Replacements in a nanobody directed at a putative RNA-binding protein

The target was a putative RNA-binding protein associated with RNase of the E/G family, from Gemmatimonadota: MAEPSYAAGETIEIHYLRPPDRVTVFRQRVVDDNETVVVTYLPSAELRKPVMAGGRVVLEPGAPVVWFSYRGETWHDVGRFHLADGTFTGIYANVLTPVRMRGARWDTTDLFLDVWMGADGRVELLDRDEFDAAVAKGVVSAADAERAFTEAERLIQGARQGAWPPAHVAEWTLERVREVAGAAG

The starting binder was a 124-residue nanobody: EVQLLESGGGLVQPGGSLRLSCAASGFTVSDYPMSWVRQAPGKGPEWVSGIMTLMLILYYARSVEGRFTISRDNSKNTLYLQMNSLRAEDTAVYYCAKYRKGDPGGGSLNFDHRGQGTLVTVSS

Co-folded model of the target and the binder:
């Protein structure tokens, strides 16, 4: 029986390498941990400008995000996106190398592709142009590029067949996350 | 007006540690993106690390990630850079930089103010 690695209320730092040369560190609070997924909460997204998908604002500056990071060989994470007032807009998956969870420090490499599934059920591949540019510049290896594209296609296929996202993504609503995070106060 | 005063530099051996401070006046440090920028002798400026207003997002150049930690103490209106495992190539004048609200912060040299700098020399 695998032990939980993280307790609700712990702070972790996720180190995202954006090839070739920048690391962004997100400080997040653990909400739940099981053998497969760790659920974390980012209470306010510090953005310069809103995130757009399908011509609509899907994440506003200051909006909360619920993140899902997977153990094992999963080449994506998942975020529940909101407007600043907490209105749910959809599901955002970053395609990335499997997250290495070593204590309070998590490490991953951004592979540029993203998959969006709006609250209306529409599914899109995002940032294909950035991905293509990164591959052309050689900052993403051919092997990682192939794996990233395969992962993105699997997510899109799964979303269209009703097989993705997993049920836990819908179950960990912002309201539930805030109840768990607020209980620590 | 806006002033930034860096301190904490000095001579240190490779593998050693220093903590730089940047005392800010004329503005509230937590209201703006802030960075550390360094300039080695005979080279152009190099962005090192940045912090956003809520301290939930931190940025590092890959060359310093894992060795340097940016932080801020809002009660003292002061920005810090903890530098560990120092190397000869870290030798530079280090500047604290203030950006305008809404500026990108991470990896940018397009700040509106900087201080006079503090010299860090890493030498055996």

Residues were numbered sequentially along each chain, without an antibody scheme. The site centred on the target strand D21 to R27 and the neighbouring stretch L42 to R48. Binder L56, L58, Y60 and R62, running from CDR2 into the framework, paired backbone to backbone with target R27, V25, V23 and D21, respectively. CDR3 lay against target R22 and R48.

All structures and binding effects were computed, and none was checked by experiment. Each mutant was made from, and compared with, the best design so far, called the template.

The first mutant combined L54F, L56I and I57M in CDR2. L54 had touched target E46, L56 had lain against target L42, P43 and S44, and I57 against target F26 and E46. The complex was predicted to be far weaker than with the template. No reliable pose emerged, and the loss could not be assigned to one replacement.

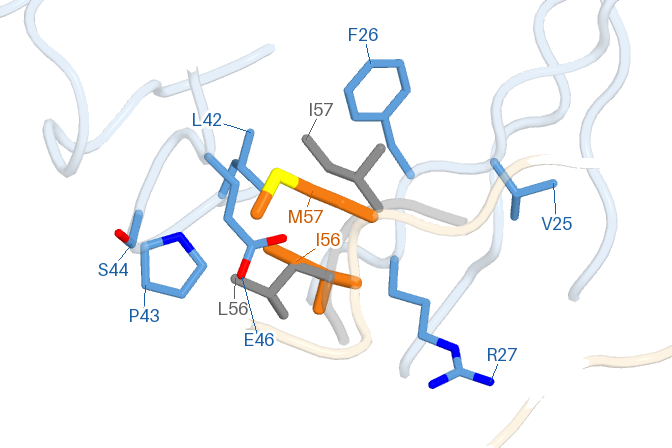
L56I and I57M, laid onto the template's pose, with target V25, F26, R27, L42, P43, S44 and E46 (old side chains gray, new ones orange, target residues blue). Dashes in these pictures mark polar contacts in a single prediction; the discussion ignores those that don't recur across predictions.

L54G removed a side chain that had rested on target E46, beside a backbone hydrogen bond to the same residue. If tested, it was expected to come out behind the template. The mutant could not be placed with confidence. Glycine may have cost packing or loosened this part of the loop.

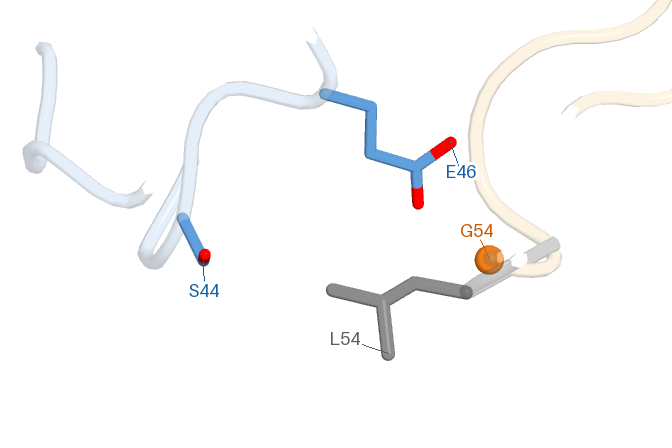
L54G with target S44 and E46.

T53R replaced a CDR2 threonine that only grazed target E46. The mutant was predicted to bind about as well as the template, which was retained. Arginine formed a salt bridge and a backbone hydrogen bond with target E46, but the cost of ordering and desolvating a long charged side chain may have offset them.

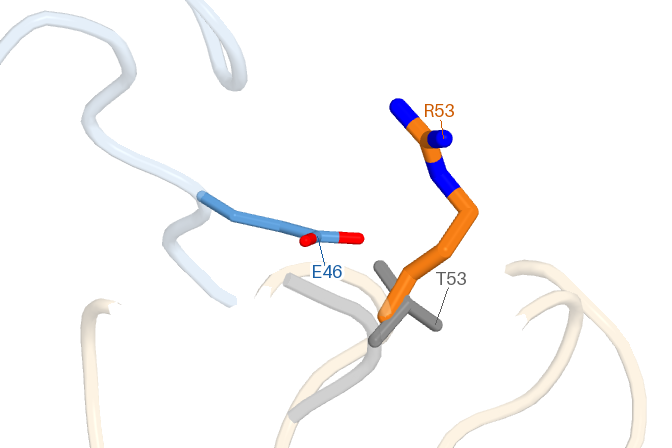
T53R with target E46.

I57L moved the branch point of the side chain lying on target F26 and E46. Versus the template, modelled binding was far worse. No dependable pose was obtained. As the two residues are isomers, shape or strand preference probably mattered more than hydrophobicity.

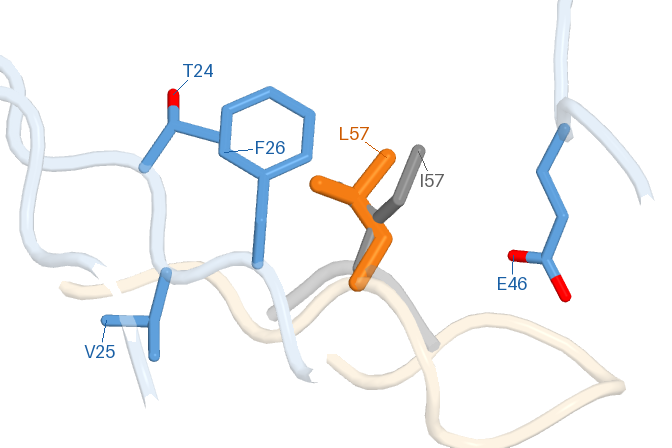
I57L with target T24, V25, F26 and E46.

M55G removed the side chain of a CDR2 residue whose only contact was a backbone hydrogen bond to target R27. Once it was made, the predicted interaction was greatly strengthened, and the mutant became the template. The same bond persisted, so it did not explain the gain. Glycine may have let the loop turn with less strain.

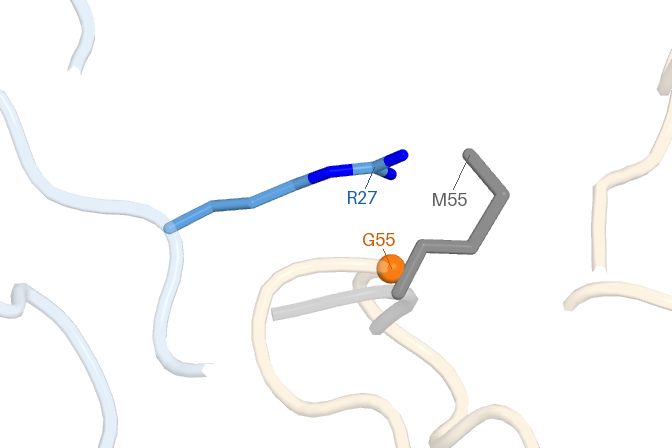
M55G with target R27.

T53S, L54F and L56F were made together. In this template, T53 and L54 hydrogen-bonded to target E46, and L56 rested on target L42 and P43. The modelled complex was much less tight than the template's. The hydrogen bonds survived, both phenylalanines reached target S44, and the backbone of binder G106 bonded to target R48. These contacts did not account for the loss, although the rings may have fitted poorly.

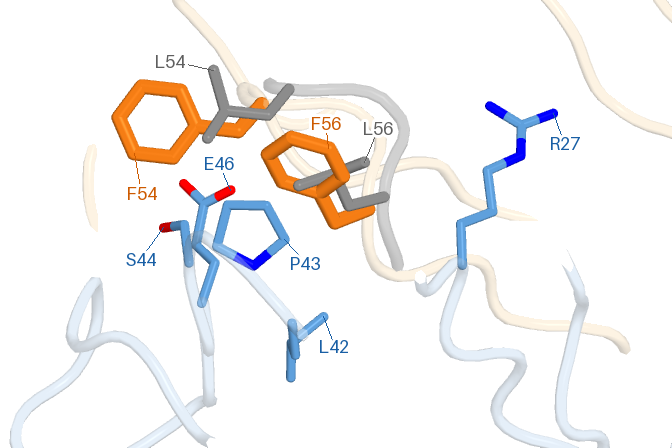
L56F and L54F with target R27, L42, P43, S44 and E46.

I57H put an imidazole where isoleucine had met target F26, A45 and E46. In a test, it would be expected to fall far behind the template. Histidine still touched target F26 and E46 and added a backbone hydrogen bond to the latter, but lost target A45. A flat, polar ring probably suited this partly nonpolar spot poorly.

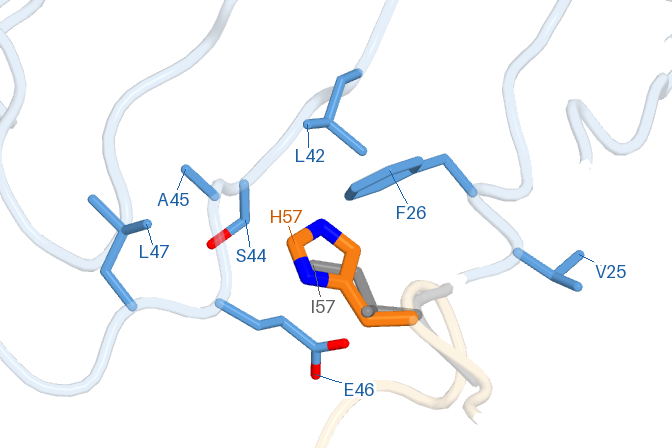
I57H with target V25, F26, L42, S44, A45, E46 and L47.

P104G replaced a CDR3 proline that leaned on target R48. The mutant was predicted to bind more tightly than the template and was carried forward. The glycine backbone hydrogen-bonded to target R48, perhaps because removing the proline ring freed the loop to adjust.

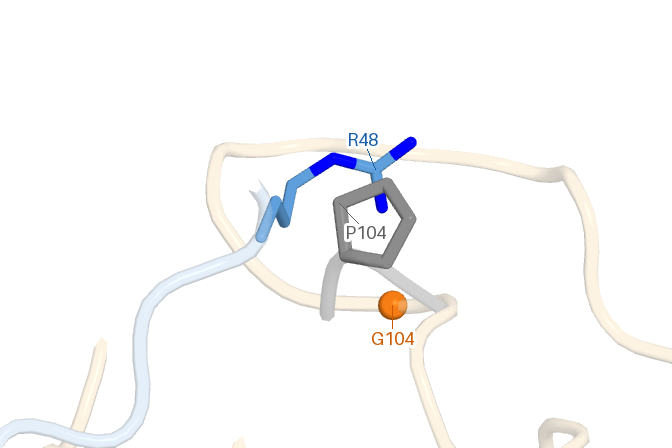
P104G with target R48.

L56W enlarged the residue that paired with target R27 and covered target L42 and P43. Relative to the template, its computed binding was worse. Tryptophan kept those contacts and spread onto target R27 and R29, while binder G104 lost its bond to target R48. The bulky ring may have shifted the binder at the expense of CDR3.

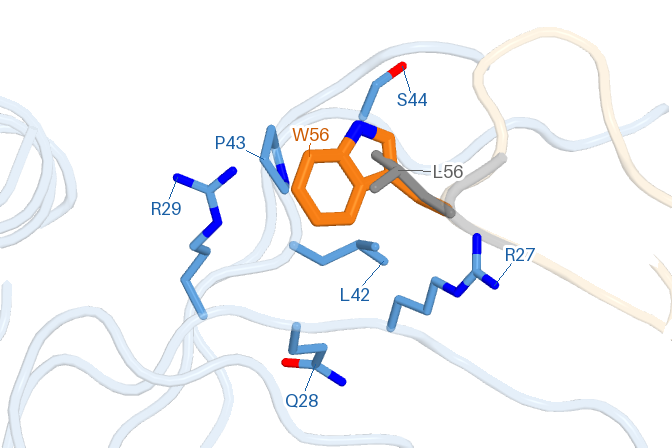
L56W with target R27, Q28, R29, L42, P43 and S44.

G104L added a side chain where the CDR3 backbone bonded to target R48. With this replacement, the modelled interaction was severely undermined. Leucine made no lasting contact with the target, suggesting that the loop relied on a conformation or close approach most accessible to glycine.

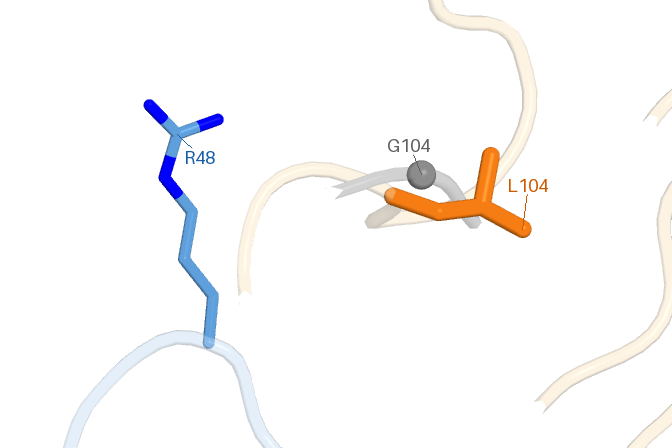
G104L with target R48.

M52R, L54K and G102E introduced three charges. In CDR2, M52 had rested on target E46 and the L54 backbone had bonded to it, while G102 in CDR3 skimmed target R48. The complex was predicted to hold less tightly than the template's. R52 bonded to the backbone of target E46, K54 lay against target S44 and E46, and E102 remained peripheral, forming no salt bridge. Binder G104 lost its bond to target R48, which may have contributed.

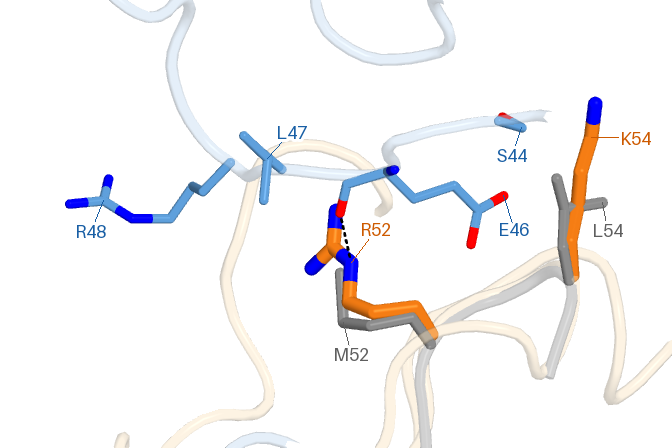
L54K and M52R with target S44, E46, L47 and R48.

T53Y, I57Y and D103Y introduced three tyrosines. T53 had hydrogen-bonded to target E46, I57 had touched target F26, A45 and E46, and D103 in CDR3 had no stable target partner. If tested, the mutant was expected to trail the template. Y53 packed against target E46, Y57 extended to target L42, Y103 brushed target R48, and binder L56 gained contacts with target S44 and E46. The broader contact left the decline unexplained.

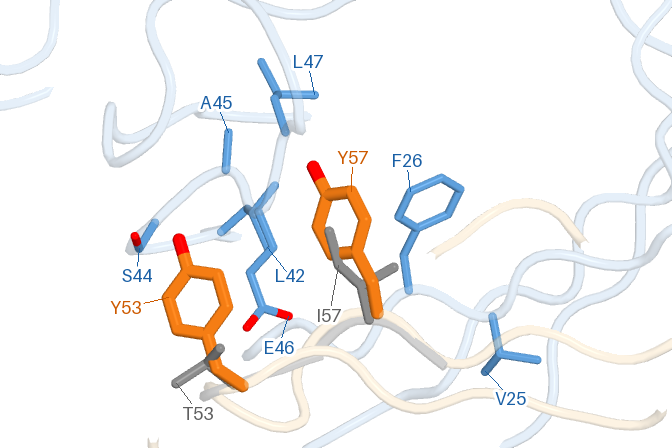
I57Y and T53Y with target V25, F26, L42, S44, A45, E46 and L47.

T53N exchanged the threonine bonded to target E46 for another small polar residue. The mutant was expected to bind about as well as the template and was not kept. Asparagine scarcely reached target E46, but the backbones of binder L56 and I57 now bonded to it, possibly in compensation.

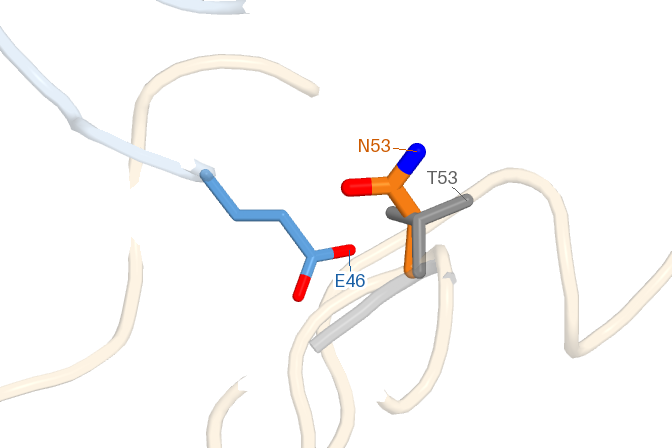
T53N with target E46.

M52N shortened the side chain resting on target E46 and made it polar. Against the template, it was predicted to bind worse. Asparagine still touched target E46 and added a hydrogen bond, and binder W47 met target R22, but binder G104 lost its bond to target R48. The longer, nonpolar methionine may have supported the loop arrangement better.

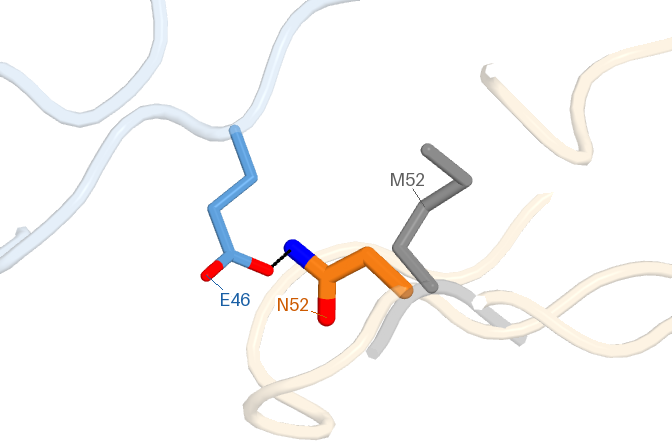
M52N with target E46.

L54K was next made alone, where the backbone bonded to target E46. Once it was made, the computed interaction was essentially preserved, and the template stood. Lysine kept the bond and touched target S44, its aliphatic stem plausibly standing in for leucine. This pointed to M52R, G102E or the combination as the source of the earlier triple mutant's loss.

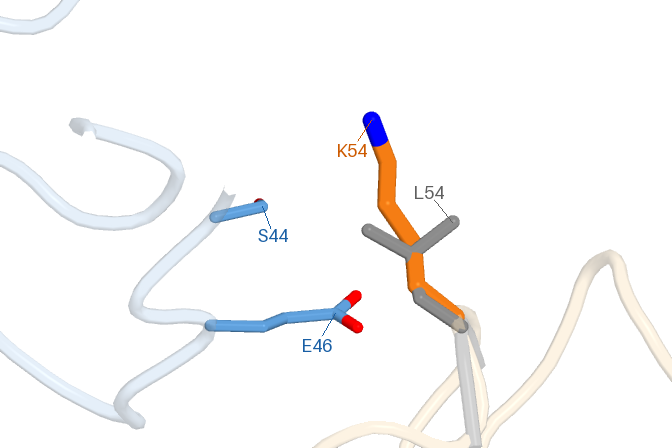
L54K with target S44 and E46.

Y59L removed the CDR2 aromatic ring lying on target T24. The resulting complex was modelled as less tight than the template's. Leucine made only glancing contact with target R22, V23 and T24, and the bond from binder G104 to target R48 disappeared. Leucine was probably too small to cover the strand as the ring had.

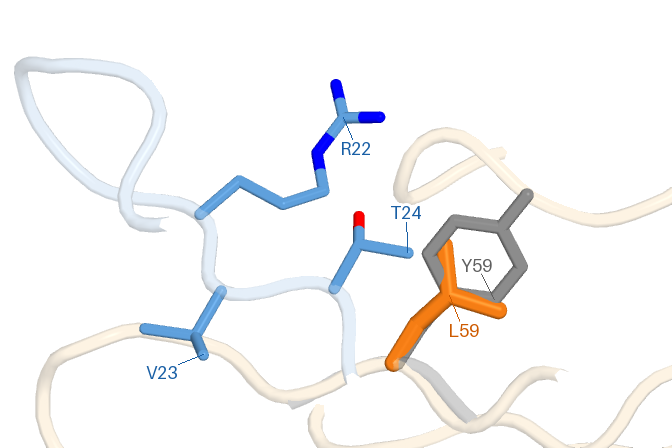
Y59L with target R22, V23 and T24.

T53P, I57T and G106D altered both loops. T53 had bonded to target E46, I57 had contacted target F26, A45 and E46, and the G106 backbone in CDR3 had bonded to target R22. If tested, the mutant was expected to come out ahead of the template, and it took that role. D106 kept the backbone bond and formed a salt bridge with target R48. P53 hardly touched target E46, but the backbones of binder L56 and T57 bonded to it, and T57 still lay on target F26. Binder G104 lost its bond to target R48, and binder L58 its contact with target R27. The salt bridge or a stiffer CDR2 could have supplied the gain, but neither was isolated.

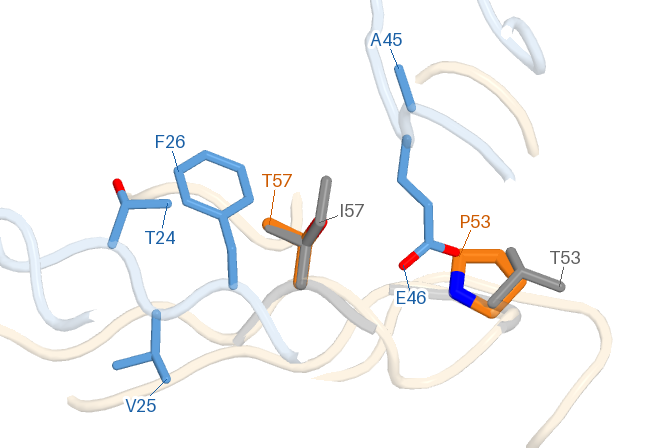
I57T and T53P with target T24, V25, F26, A45 and E46.

T57I restored isoleucine where threonine touched target F26 and E46. The mutant was predicted to bind about as well as the template, so threonine stayed. Packing returned between I57 and target A45 and between binder L58 and target R27, while binder residues 56 and 57 lost their backbone bonds to target E46. Either β-branched residue apparently served, implying that the preceding gain came from T53P, G106D or both.

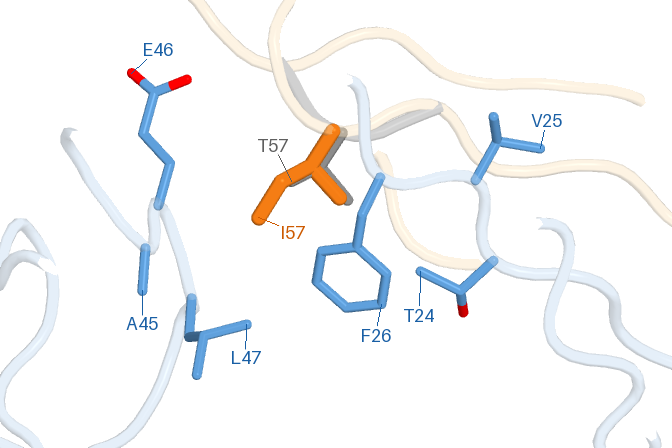
T57I with target T24, V25, F26, A45, E46 and L47.

The best design carried T53P, M55G, I57T, P104G and G106D, had a confidently modelled interface, and was predicted to bind far better than the start: EVQLLESGGGLVQPGGSLRLSCAASGFTVSDYPMSWVRQAPGKGPEWVSGIMPLGLTLYYARSVEGRFTISRDNSKNTLYLQMNSLRAEDTAVYYCAKYRKGDGGDGSLNFDHRGQGTLVTVSS

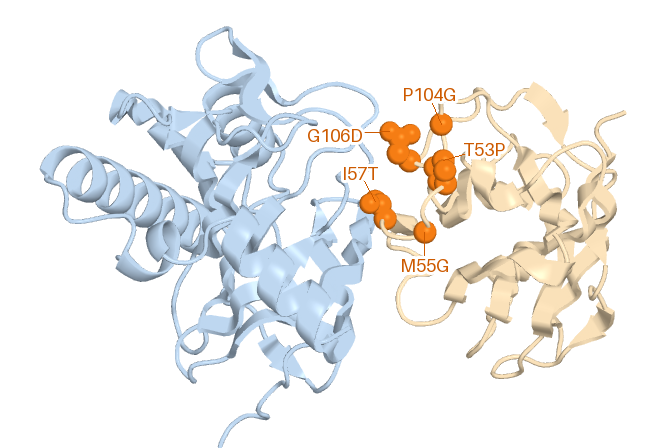
The final complex, with the target pale blue, the binder pale orange and side chains that differ from the start as orange spheres.

Overall, the predictions favored a binder that paired its backbone with the target strand through L56, L58, Y60 and R62 and gathered CDR2 around target E46. Binder E65, never varied, added a hydrogen bond to target H15 and a salt bridge to target R105. In CDR2, the preferred residues were methionine at 52, glycine at 55, leucine at 56, isoleucine or threonine at 57 and tyrosine at 59. Position 53 was tolerant, and 54 accepted leucine or lysine. Near target R48, the predictions favored glycine at binder 104 and, in company with P53, aspartate at 106. They disfavored glycine at 54, tryptophan at 56, leucine or histidine at 57, asparagine at 52 and leucine at 59 or 104. Added aromatic bulk repeatedly widened the contacts while weakening predicted binding.